The target is a halobacterial output domain-containing protein from Natrialbaceae.

Target sequence: MEPEPRLNATAGSSSPTSVHHDFSGSQTASLAVIETVAAVSRMDPIELPPLYDVINPDALNTLFEPHERRTDSELRIEFSYNGFDIVVREGPEVVVRLED

Starting binder: SSLREIAYELYNESKELIRSGKYDELLDFLRERIEKAKSIKEAILVIKMIAHVGLIMALLPEGKDEKYMKELEKIKAEAFKKLDRLEEKEKKQ

Modelled complex:
Amino acid sequence: MEPEPRLNATAGSSSPTSVHHDFSGSQTASLAVIETVAAVSRMDPIELPPLYDVINPDALNTLFEPHERRTDSELRIEFSYNGFDIVVREGPEVVVRLED
Amino acid sequence: SSLREIAYELYNESKELIRSGKYDELLDFLRERIEKAKSIKEAILVIKMIAHVGLIMALLPEGKDEKYMKELEKIKAEAFKKLDRLEEKEKKQ
Repeated sequence: MEPEPRLNATAGSSSPTSVHHDFSGSQTASLAVIETVAAVSRMDPIELPPLYDVINPDALNTLFEPHERRTDSELRIEFSYNGFDIVVREGPEVVVRLED
Repeated sequence: SSLREIAYELYNESKELIRSGKYDELLDFLRERIEKAKSIKEAILVIKMIAHVGLIMALLPEGKDEKYMKELEKIKAEAFKKLDRLEEKEKKQ
């Protein structure tokens, strides 16, 4: 039982590693995406490519604004950004996982 | 200048000004670039950079100051007005 590096990218043994970030409160969806991707990639946010190149941040923020929710709605937005698969969904939360 | 060169300048200069904490100069740079924009495509590039800068500054202690965030919103509004004027010019041609 030796301590080992904490990398979860063991092929064929489990689901791909993903990071989940709840962004309820005053954080916008776009800000949550940037913050989570910067943390996962170990990049300064300043070094990230513009989010607008892959999705309209204002539109994303509007979709996930705190407001009355429809009970039959299941909001989920998926896109690729900076080499990761991104999911933004009800919770609200951001899920980031490495692209194949 | 090509659109690719414009995009490089916007990204690299904005990044350097943020890294140096020169937020007033960053705002002046973005304001000047939208004032000088000559085409719809150029104005859209500037608008995209304003949005990106807003996200990055919101994560920085000094950059998220309400003064800077409010000024960025004003610059974004002026950028959309510039875009409207450029679109109106193309309709009249």

All structures and binding outcomes here are computed by a model, not measured.

Q: Would changing the binder's leucine 55 to alanine count as affinity maturation?

A: No, predicted affinity erodes sharply. Leu55, on the binder's third helix, rests against the target's Ser30, Ile34, Leu51 and Pro57. With alanine, the model cannot place the binder reliably, probably because a methyl group leaves this largely hydrophobic patch unfilled. The starting design remains the incumbent.

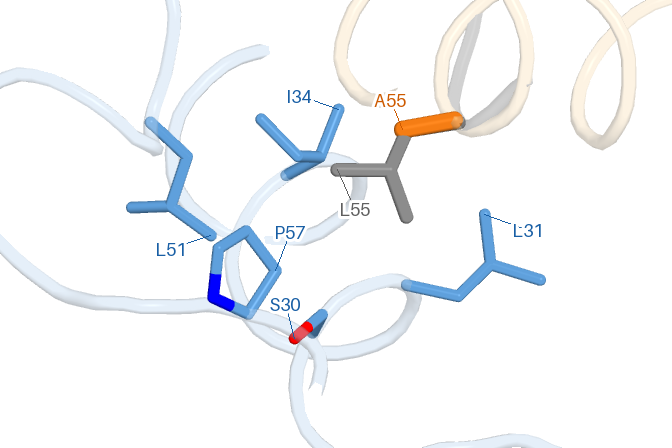
Binder leucine 55 to alanine, overlaid on the earlier pose near target Ser30, Ile34, Leu51 and Pro57, with the old side chain gray, the new one orange and target residues blue. These views use one predicted model apiece and draw its polar contacts as dashes; some don't hold up in repeat predictions, and the text doesn't count them.

Q: Should the mutant with binder alanine 51 to histidine bind worse than the incumbent?

A: No, it is predicted to bind better. Ala51, also on the third helix, touches the target's Tyr52. Histidine instead reaches the target's Asp58 and forms a hydrogen bond, plausibly a good use of a polar ring beside a carboxylate. Binder Leu55 also trades target Pro57 for Leu31. This mutant becomes the incumbent.

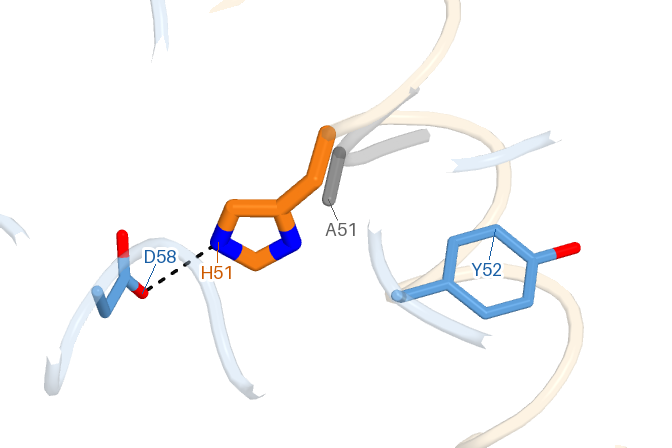
Binder alanine 51 to histidine, with target Tyr52 and Asp58.

Q: True or false: changing binder serine 1 to glutamine and leucine 55 to lysine matters very little.

A: False; predicted binding deteriorates greatly, and no dependable pose emerges. Ser1, in a loop, has no lasting contact with the target, whereas Leu55 lies against its Leu31, Ile34 and Leu51. A charge among these hydrocarbons is the likelier culprit, though the substitutions are not tested separately.

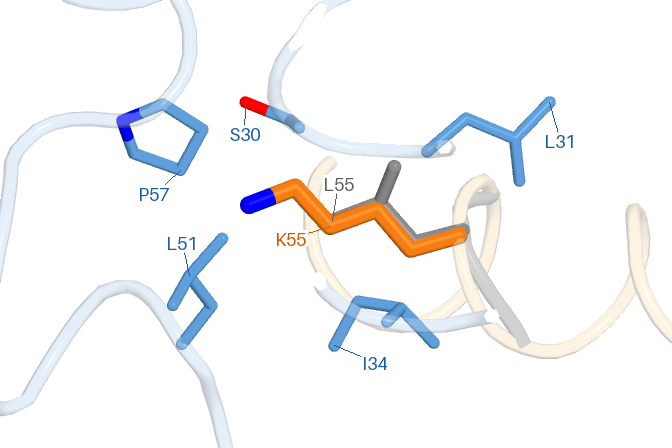
Binder leucine 55 to lysine, overlaid on the earlier pose near target Leu31, Ile34 and Leu51.

Q: Do binder tyrosine 11 to leucine and leucine 59 to phenylalanine together mature affinity?

A: No, modelled affinity falls steeply. Tyr11, on the first helix, touches target Pro50 and hydrogen-bonds to the backbone of target Leu48; leucine keeps neither contact. On the third helix, Phe59 retains leucine's target partners, Leu31, Ile34, Glu35 and Pro45, but neighboring binder Leu60 loses contact. Either the missing tyrosine or the bulkier ring could be responsible.

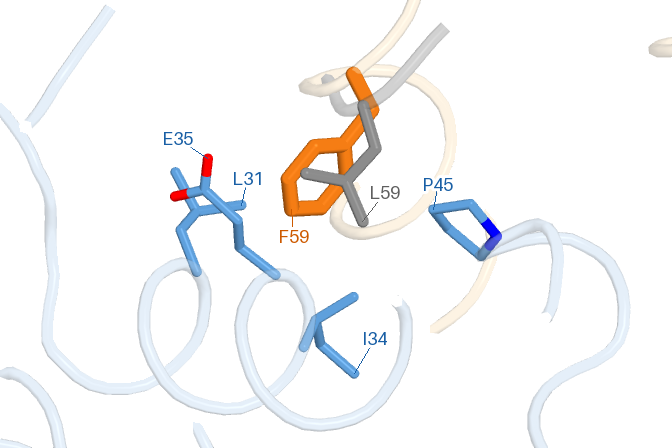
Binder leucine 59 to phenylalanine, with target Leu31, Ile34, Glu35 and Pro45.

Q: With His51 now in the binder, should leucine 55 to alanine bind worse than the incumbent?

A: Yes, far worse by prediction. Leucine's contacts with target Ser30, Leu31, Ile34 and Leu51 again give way to an uncertain placement. The histidine apparently cannot compensate for an emptied hydrophobic patch.

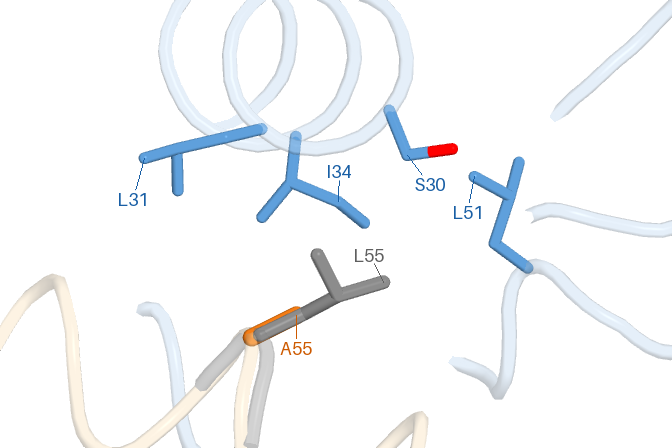
Binder leucine 55 to alanine, overlaid on the earlier pose near target Ser30, Leu31, Ile34 and Leu51.

Q: True or false: binder methionine 49 to tryptophan with phenylalanine 80 to tyrosine makes little difference.

A: False; predicted binding improves. Met49, on the third helix, only grazes target Tyr52, while tryptophan settles against target Pro50, and aromatic rings often pair well with proline. On the fourth helix, Phe80 has no regular partner, and tyrosine just brushes target Tyr52 and Asn56.

Salt bridges appear from binder Arg19 to target Asp44 and from binder Lys48 to target Asp53, while binder Tyr11 loses its contacts and His51 its hydrogen bond. Neither substitution can take sole credit, and both enter the new incumbent.

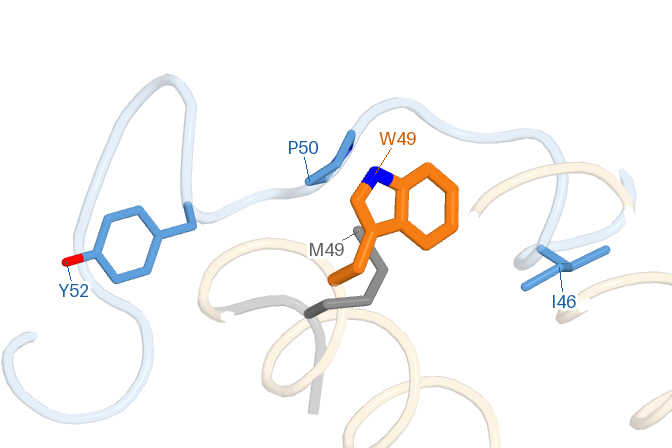
Binder methionine 49 to tryptophan, with target Ile46, Pro50 and Tyr52.

Q: Is binder isoleucine 47 to leucine an affinity-maturing change?

A: No, it erodes computed affinity. Either side chain makes only glancing contact with target Tyr52 from the third helix, and binder His51 even recovers its hydrogen bond to target Asp58. The contacts do not explain the loss.

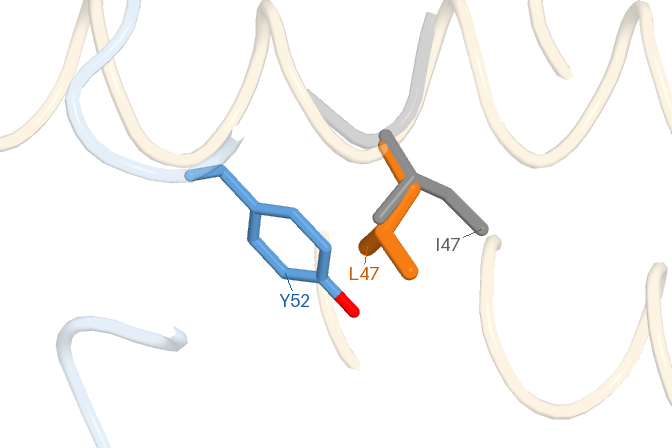
Binder isoleucine 47 to leucine, with target Tyr52.

Q: Should we expect binder lysine 76 to arginine to weaken binding?

A: Yes, it is predicted to bind worse than the incumbent. Lys76, on the fourth helix, forms a salt bridge with target Asp58. Arginine keeps the charge but finds no steady partner, and the bridge from binder Arg19 to target Asp44 also disappears. Lysine's reach and shape may fit this spot better.

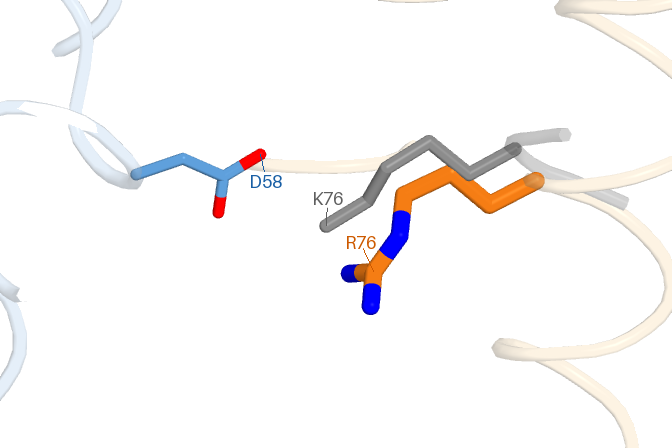
Binder lysine 76 to arginine, with target Asp58.

Q: True or false: binder histidine 52 to glutamine leaves binding much as it is.

A: False; modelled binding improves. His52, on the third helix, hydrogen-bonds to the backbone of target Leu48. Glutamine bonds instead to the backbone of target Pro49 and Leu51, while staying against Pro50. Its neutral amide can both donate and accept hydrogen bonds, which probably suits this loop and the helix after it. Gln52 joins the incumbent.

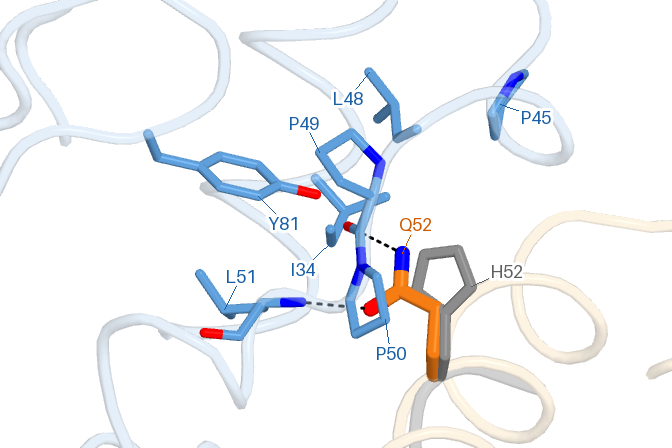
Binder histidine 52 to glutamine, with target Leu48, Pro49, Pro50 and Leu51.

Q: Would binder leucine 59 to lysine mature affinity?

A: No, predicted affinity drops sharply. Leucine touches target Leu31, Glu35 and Pro45. Lysine gains a salt bridge with that glutamate but gives up the proline. The ion pair seemingly does not repay the cost of putting a charge on a partly hydrophobic surface.

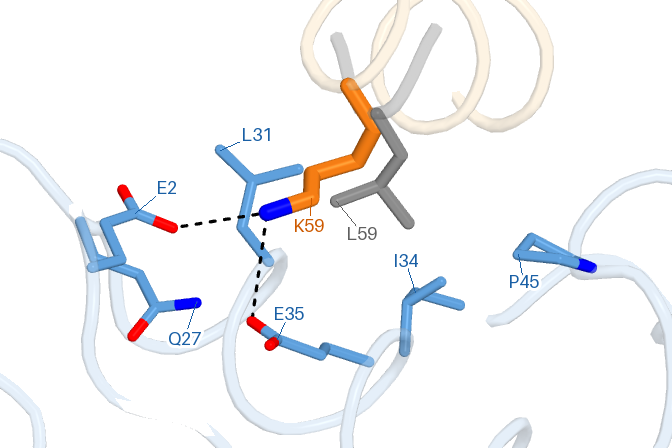
Binder leucine 59 to lysine, with target Leu31, Glu35 and Pro45.

Q: Should the mutant with binder glutamine 52 to glutamate and isoleucine 56 to valine bind worse than the incumbent?

A: Yes, it is expected to bind far worse. Glutamate keeps the hydrogen bond to target Leu51 but loses the one to Pro49, as a carboxylate cannot donate to a backbone carbonyl. Val56, on the third helix, keeps isoleucine's contact with target Ile46 and adds Pro45. The lost donor and added charge are plausible causes, but valine's share is unknown.

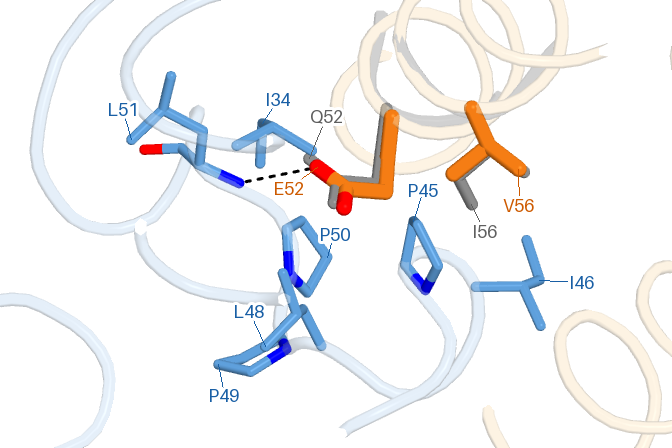
Binder glutamine 52 to glutamate and isoleucine 56 to valine, with target Pro45, Ile46, Pro49 and Leu51.

Q: True or false: binder leucine 55 to phenylalanine has hardly any effect.

A: False; computed binding deteriorates, though the binder still docks. The ring keeps target Ser30, Ile34, Leu51 and Pro57 but loses Leu31. Alongside the alanine and lysine mutants, this suggests that the patch needs both hydrophobic bulk and leucine's branched shape.

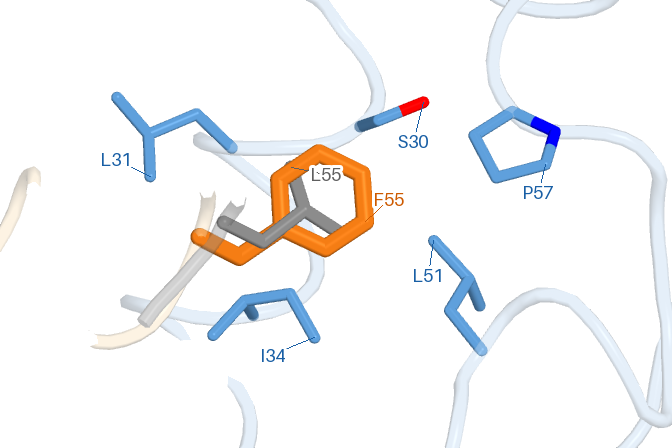
Binder leucine 55 to phenylalanine, with target Ser30, Leu31, Ile34, Leu51 and Pro57.

Q: Would binder lysine 48 to leucine with leucine 59 to phenylalanine raise affinity?

A: No, predicted affinity falls greatly, and the model settles on no convincing complex. Lys48, on the third helix, lies along target Tyr52 and pairs with Asp53, a salt bridge leucine cannot make. Phe59 may also crowd target Leu31 and Pro45. Both mutants carrying it fare badly, but neither isolates it.

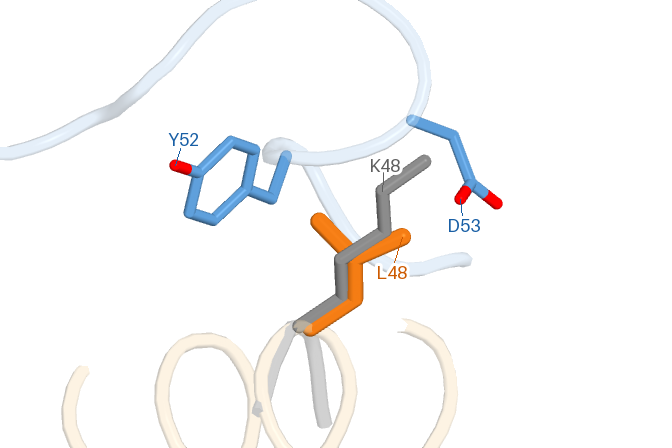
Binder lysine 48 to leucine, overlaid on the earlier pose near target Tyr52 and Asp53.

Q: Should binder leucine 59 to glutamate bind worse than the incumbent?

A: Yes, the prediction is worse. Glutamate still touches target Leu31, but loses Pro45 and sits near the like charge of Glu35. Lysine fares worse still, so repulsion is unlikely to be the whole story; this site seems to disfavor either charge.

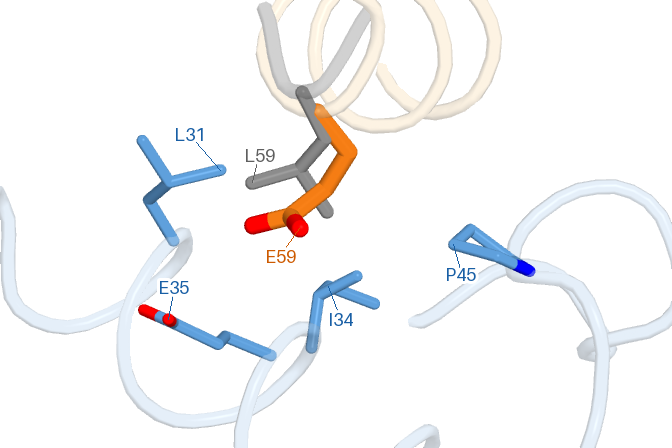
Binder leucine 59 to glutamate, with target Leu31, Glu35 and Pro45.

Q: True or false: binder glutamine 52 to lysine with isoleucine 56 to valine changes binding very little.

A: False; predicted binding deteriorates greatly. Lysine bonds to the backbone of target Ile46 and Leu48 instead of Pro49 and Leu51, while valine again touches Pro45 and Ile46. The binder shifts, with its Ile18 and Arg19 leaving target Ile46 and its Trp49 leaving Pro50. The new bonds may favor a poorer pose, although valine could contribute.

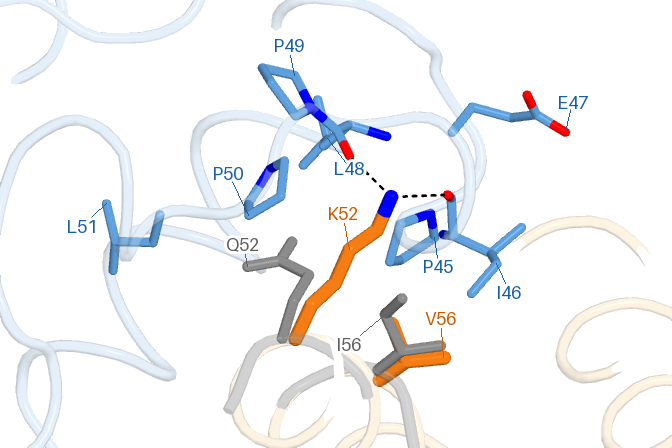
Binder glutamine 52 to lysine and isoleucine 56 to valine, with target Ile46, Leu48, Pro49, Pro50 and Leu51.

Q: Do binder isoleucine 56 to leucine and leucine 59 to threonine mature affinity?

A: No, predicted affinity stays about flat. Threonine keeps target Pro45 but loses Leu31 and Glu35, while Leu56 adds Pro45 to the existing contact with target Ile46. One substitution may offset the other, or a small neutral residue may simply be tolerated at 59. The incumbent stays.

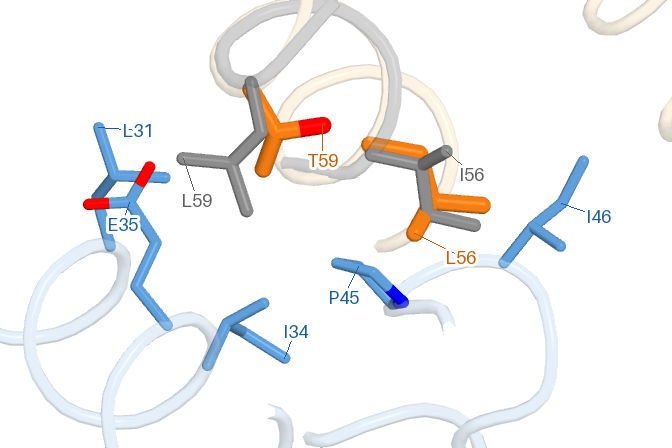
Binder isoleucine 56 to leucine and leucine 59 to threonine, with target Leu31, Glu35, Pro45 and Ile46.

The best design overall carries alanine 51 to histidine, methionine 49 to tryptophan, phenylalanine 80 to tyrosine and histidine 52 to glutamine. It is predicted to bind far better than the start, with a confidently modelled interface.

Final binder: SSLREIAYELYNESKELIRSGKYDELLDFLRERIEKAKSIKEAILVIKWIHQVGLIMALLPEGKDEKYMKELEKIKAEAYKKLDRLEEKEKKQ

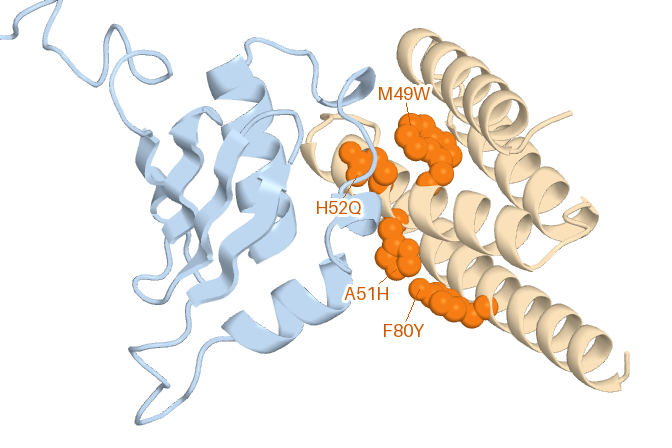
The whole final complex, with the target pale blue, the binder pale orange and side chains that differ from the start as orange spheres.

The predictions favor a binder whose third helix sets leucine 55 into the target's patch of Leu31, Ile34, Leu51 and Pro57, with uncharged residues at 56 and 59 covering target Ile46 and Pro45. They favor glutamine at 52 for the backbone of target Pro49 and Leu51, and tryptophan at 49 against target Pro50, though the latter is tested only with tyrosine 80.

Around this core, binder His51 and Lys76 meet target Asp58, and binder Lys48 meets Asp53. From the first helix, Tyr11 touches target Pro50, Ile18 touches Ile46, and Lys15 and Arg19 pair with Glu47.

The predictions argue against shrinking or enlarging binder residue 55, placing a charge at 59, and even the conservative swaps to leucine at 47 and arginine at 76. On the weaker evidence of paired substitutions, they also disfavor charges at 52 or 55, valine at 56, phenylalanine at 59 and leucine at 11 or 48.